# Side-chain replacements in a minibinder against a PepSY-like protein

The target is a putative beta-lactamase-inhibitor-like PepSY-like domain-containing protein from the Bacteroidota/Chlorobiota group.

Target sequence: MKTKNLLIALLLFSFTAFAQQVNVPKSAKDAFSKLYPKATEVKWDKENQGYEASFKLNGKDMSVIFDKDGKVMETETAIEISQLPKGVEKYVMDNFKGYKITGAAKIVKANGEELFEAEITKGKEKKDLFFDKNGKPEKKDVNKESEKENEKEEDEKD

Starting binder sequence: SEELEEALEAFRANWLKAYQMAENLIDELILDGKSPKDIKETHEALMKALDKIRIAGAKGNFNVEILLSTKLADVRIHVTKDGAEFIPKLKGQQ

All structures and binding effects described here are computed predictions, not measurements.

## 1. Leu16Phe

Leu16, on the binder's first helix, nestles among target residues Val72 to Thr75 and Val108 to Ala110. Does Leu16Phe weaken or strengthen the association?

Prediction: It weakens it greatly. No reliable bound arrangement emerges, perhaps because a rigid ring cannot fit where leucine does.

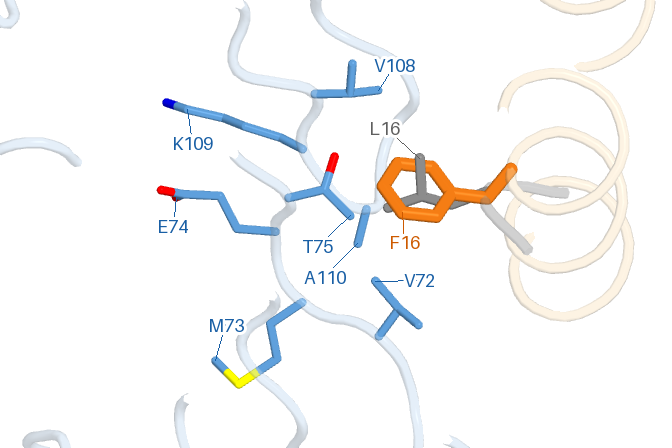
Leu16Phe, with the old side chain gray, the new one orange, and target Val72 to Thr75 and Val108 to Ala110 blue. Only one of the repeated predictions is pictured each time, with dashes for its possible hydrogen bonds; only those that persist from model to model count as bonds in the text.

## 2. Lys17Glu

Binder Lys17 rests against Leu35 on a target helix. If Lys17Glu is introduced, is binding expected to drop?

Prediction: No, it is expected to rise. Glu17 keeps the Leu35 contact and forms a salt bridge with target Lys34, plausibly turning charge repulsion into attraction. The replacement is carried forward.

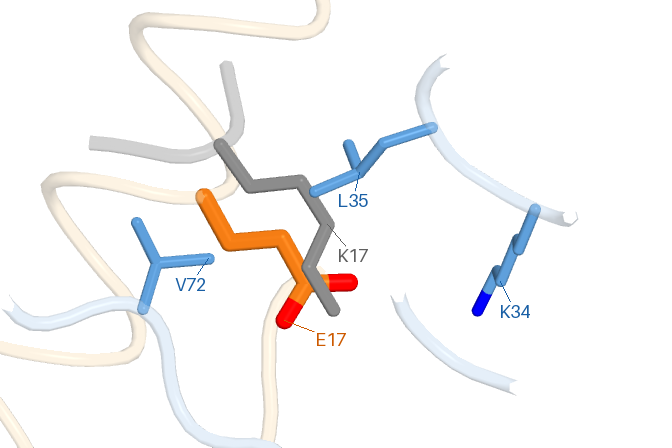
Lys17Glu beside target Lys34, Leu35 and Val72.

## 3. Ala13Val

Binder Ala13 touches Lys71 in a target loop. Does Ala13Val give better affinity than the best design so far has?

Prediction: No, much poorer affinity. The candidate has no convincing placement on the target. Valine branches close to the backbone and may crowd this loop.

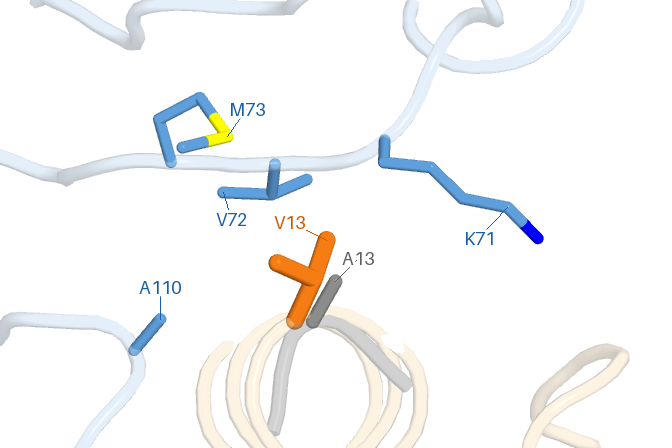
Ala13Val with target Lys71, Val72, Met73 and Ala110.

## 4. Ala13Ser

The binder still has Ala13 against target Lys71. What impact does Ala13Ser have on binding strength?

Prediction: Binding strength increases. Ser13 retains that contact and hydrogen-bonds to the backbone of target Val72. Its hydroxyl apparently finds a partner while adding little bulk. Ser13 is kept alongside Glu17.

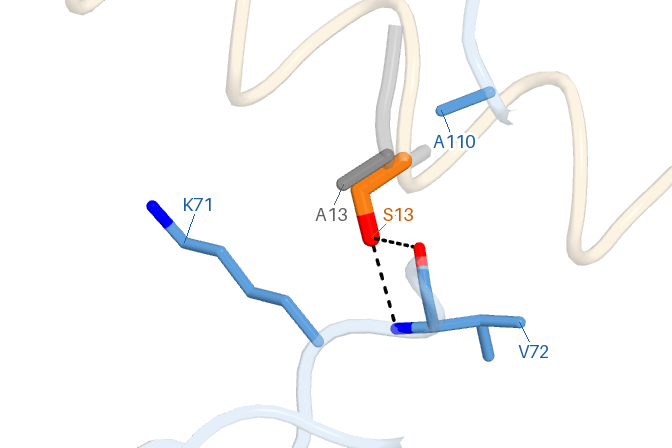
Ala13Ser near target Lys71, Val72 and Ala110.

## 5. Asn24Tyr

Binder Asn24 hydrogen-bonds to the backbone of target Leu35. Does Asn24Tyr compromise binding relative to the best design so far?

Prediction: Yes, it does. Tyr24 lies against target Leu57 instead, and binder Gln20 shifts from target Tyr36 to Thr75. The new packing probably fails to repay the lost hydrogen bond.

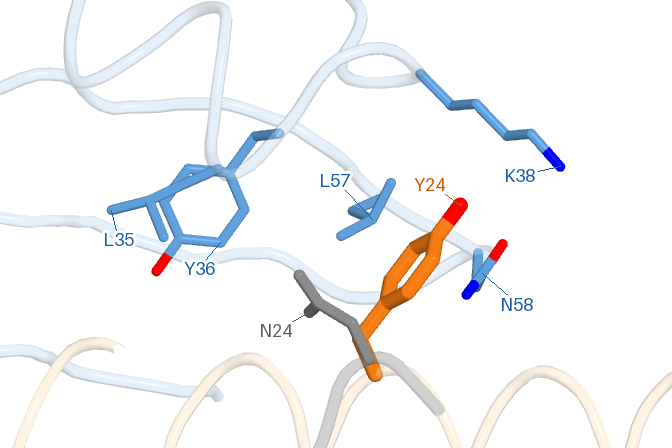
Asn24Tyr among target Leu35, Tyr36, Lys38, Leu57 and Asn58.

## 6. Arg54Leu

Arg54, on the binder's second helix, only grazes target Asn111 and Gly112. With Arg54Leu, is binding tightened or loosened?

Prediction: Loosened considerably, by the look of it. Leu54 sits against Asn111, and the contacts do not explain so large a loss.

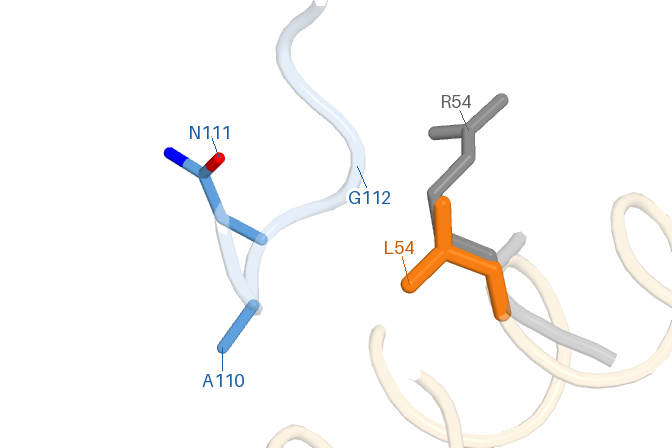
Arg54Leu beside target Ala110, Asn111 and Gly112.

## 7. Arg12Ala

Binder Arg12 lies along the target loop residues Ala110 and Asn111. Does Arg12Ala weaken or strengthen the association?

Prediction: It weakens it sharply. Ala12 touches only Ala110, suggesting that a methyl group is too short to cover this loop.

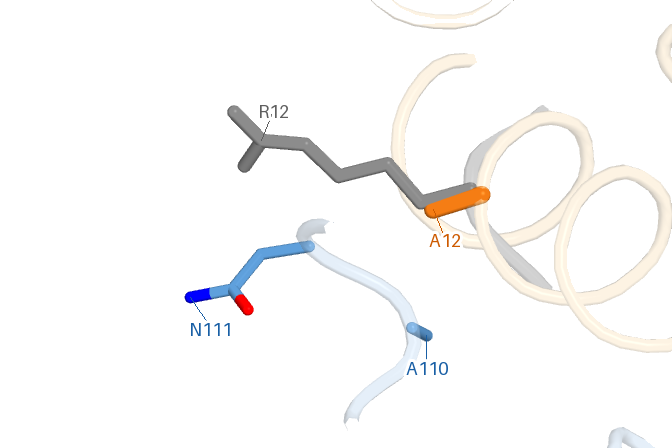
Arg12Ala with target Ala110 and Asn111.

## 8. Ser13Trp and Leu16Glu

Binder Ser13 meets target Lys71 and the Val72 backbone, while Leu16 contacts target Val72, Glu74, Thr75 and Val108 to Ala110. If Ser13Trp and Leu16Glu are introduced together, is binding expected to drop?

Prediction: Yes, steeply. The modelled complex is too uncertain to assign contacts. Tryptophan may be too large, and glutamate may bury a charge near target Glu74, but this candidate cannot separate their effects.

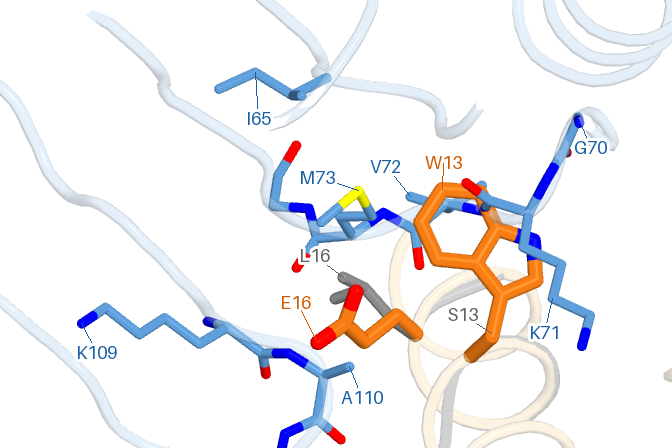
Ser13Trp and Leu16Glu laid onto the earlier design's pose, with target residues including Lys71 to Glu74 and Lys109 to Asn111.

## 9. Arg12Trp

Binder Arg12 reaches across target Ala110 and Asn111. Does Arg12Trp give better affinity than the best design so far has?

Prediction: No, far poorer affinity. No dependable binding geometry is found. The broad, stiff indole ring may be unable to follow the loop as arginine does.

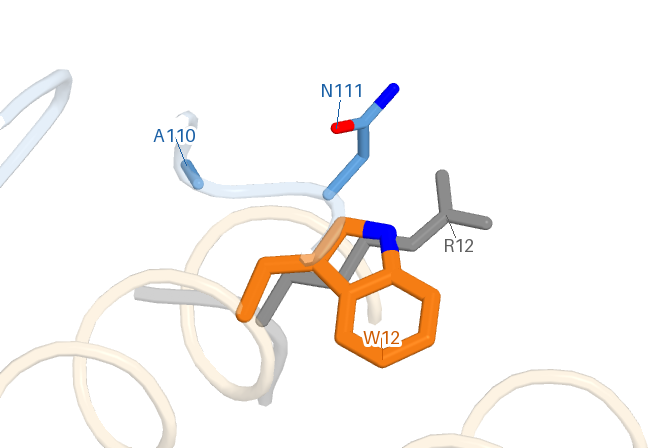
Arg12Trp next to target Ala110 and Asn111.

## 10. Leu31Tyr

Leu31, far along the binder's first helix, touches Asn58 in a target loop. How does Leu31Tyr affect binding strength?

Prediction: Binding strength decreases. Tyr31 makes no consistent contact with the target, so the larger ring seems to give up leucine's packing without replacing it.

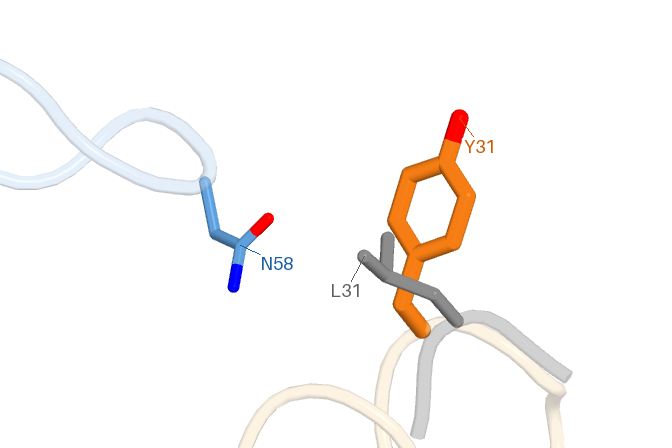
Leu31Tyr with target Asn58.

## 11. Leu16Tyr

Binder Leu16 sits amid target Val72, Glu74, Thr75 and Val108 to Ala110. Does Leu16Tyr compromise binding relative to the best design so far?

Prediction: Yes, severely. As with phenylalanine, the binder cannot be placed with confidence. Both results suggest that this site has too little room for an aromatic ring.

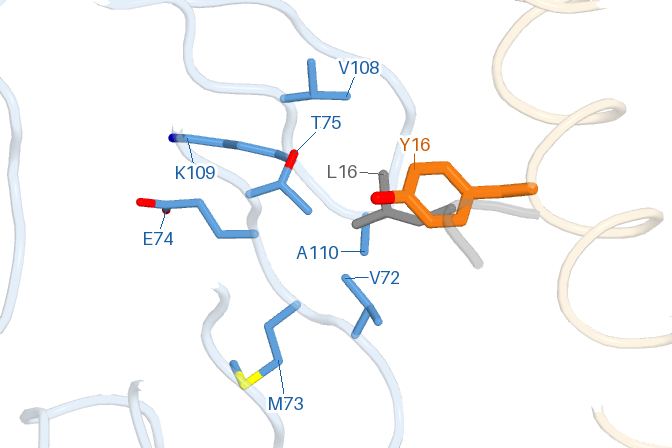
Leu16Tyr among target Val72 to Thr75 and Val108 to Ala110.

## 12. Arg12Val

Binder Arg12 remains against target Ala110 and Asn111. With Arg12Val, is binding tightened or loosened?

Prediction: Much loosened, it appears. The candidate lacks a well-defined bound position. Valine is probably too short to span the loop, and its branching also suits a helix poorly.

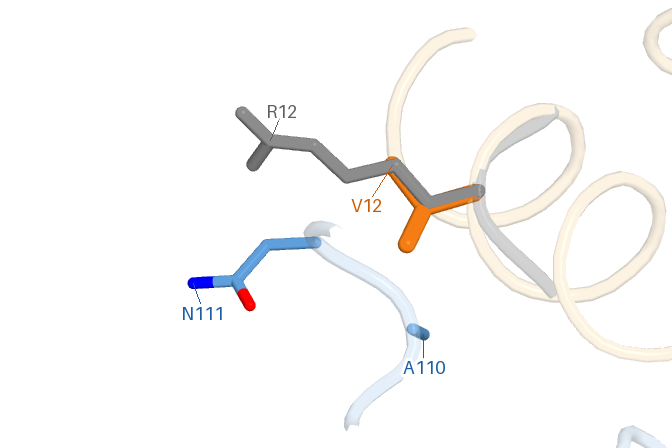
Arg12Val laid onto the earlier design's pose, beside target Ala110 and Asn111.

## 13. Ser13Tyr and Gln20Arg

Binder Ser13 touches target Lys71 and bonds to the Val72 backbone, while binder Gln20 leans on and hydrogen-bonds to target Tyr36. Do Ser13Tyr and Gln20Arg together weaken or strengthen the association?

Prediction: They weaken it greatly. No trustworthy complex results. Crowding at position 13 would agree with the Ala13Val result, but Arg20 could also be responsible.

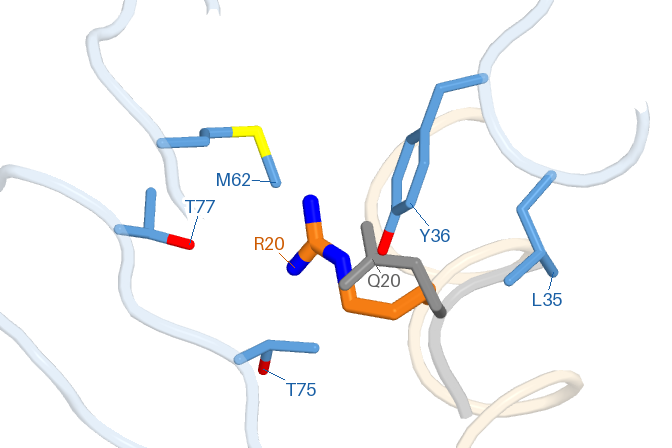
Gln20Arg with target Leu35, Tyr36, Met62, Thr75 and Thr77.

## 14. Arg12Gln

Binder Arg12 brings a positive charge to target Ala110 and Asn111. If Arg12Gln is introduced, is binding expected to drop?

Prediction: No, it is expected to rise. Gln12 touches the same residues, so contacts alone do not explain the gain. Taken with alanine, valine and tryptophan, the result suggests that the loop suits a long, flexible, polar side chain and needs no charge. Gln12 joins Ser13 and Glu17.

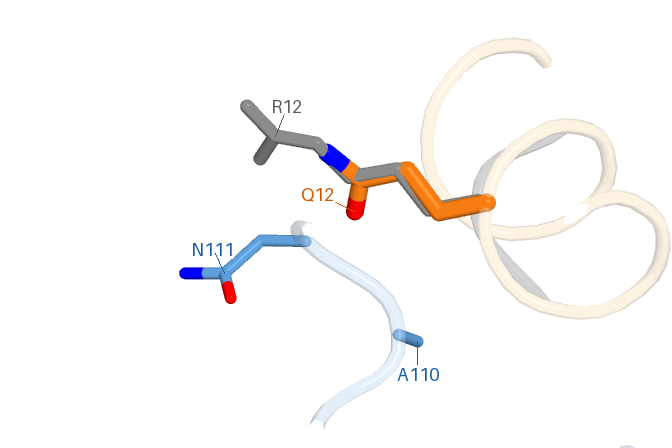
Arg12Gln alongside target Ala110 and Asn111.

## 15. Ala10Asn and Gln20Ile

Binder Ala10 just brushes target Lys71, and binder Gln20 rests on target Tyr36. Do Ala10Asn and Gln20Ile give better affinity than the best design so far has?

Prediction: Yes, much better affinity. Asn10 hydrogen-bonds to Lys71, and Ile20 fits against target Leu35, Tyr36 and Thr75. Elsewhere, binder Tyr19 loses its hydrogen bond to target Lys106, and binder Met21 and Leu31 lose touch with target Leu35 and Asn58, respectively. The new bond and broader nonpolar packing may outweigh those losses, though neither replacement can be credited alone. Both are kept.

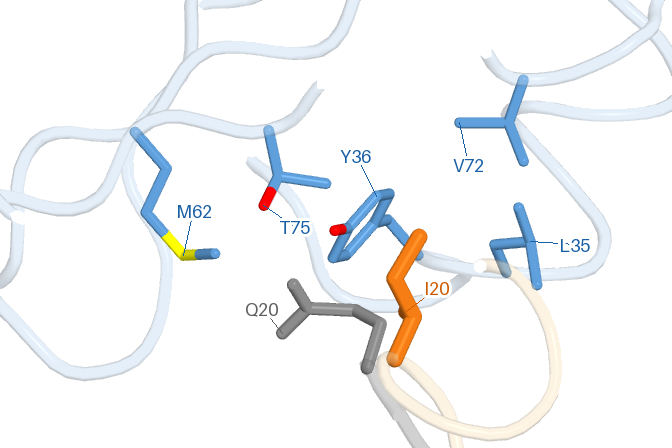
Gln20Ile among target Leu35, Tyr36, Met62, Val72 and Thr75.

## What this target wants from a binder

Candidate 15 is the best overall, combining Ala10Asn, Arg12Gln, Ala13Ser, Lys17Glu and Gln20Ile. It is predicted to bind far better than the starting design, with a confidently modelled interface.

Final binder sequence: SEELEEALENFQSNWLEAYIMAENLIDELILDGKSPKDIKETHEALMKALDKIRIAGAKGNFNVEILLSTKLADVRIHVTKDGAEFIPKLKGQQ

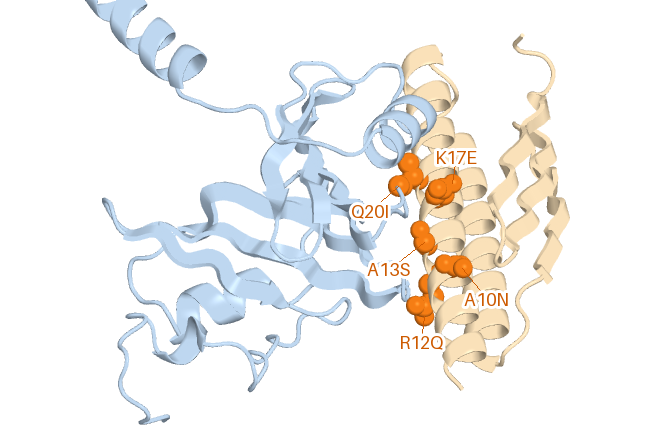
The whole final complex, with the target pale blue, the binder pale orange, and side chains that differ from the start as orange spheres.

The binder's first helix carries most of the interface. At its center, the predictions favor Leu16 against target Val72 to Thr75, Val108 and Ala110, with binder Trp15 and Tyr19 also covering Val108. They favor a flexible, polar glutamine at position 12 and a small serine at 13 that can bond to the target backbone. Glutamate is preferred to lysine at 17, although its salt bridge with target Lys34 is absent from the final model. Hydrogen-bonding Asn10 and nonpolar Ile20 are favored as a pair.

Toward the edges, binder Asn24 bonds to the backbone of target Leu35, binder Asp27 forms a salt bridge with target Lys60, and binder Arg54 touches target Gly112.

The predictions argue against phenylalanine or tyrosine at binder position 16, valine and probably larger residues at 13, and alanine, valine or tryptophan at 12. They also disfavor tyrosine at 24 or 31 and leucine at 54.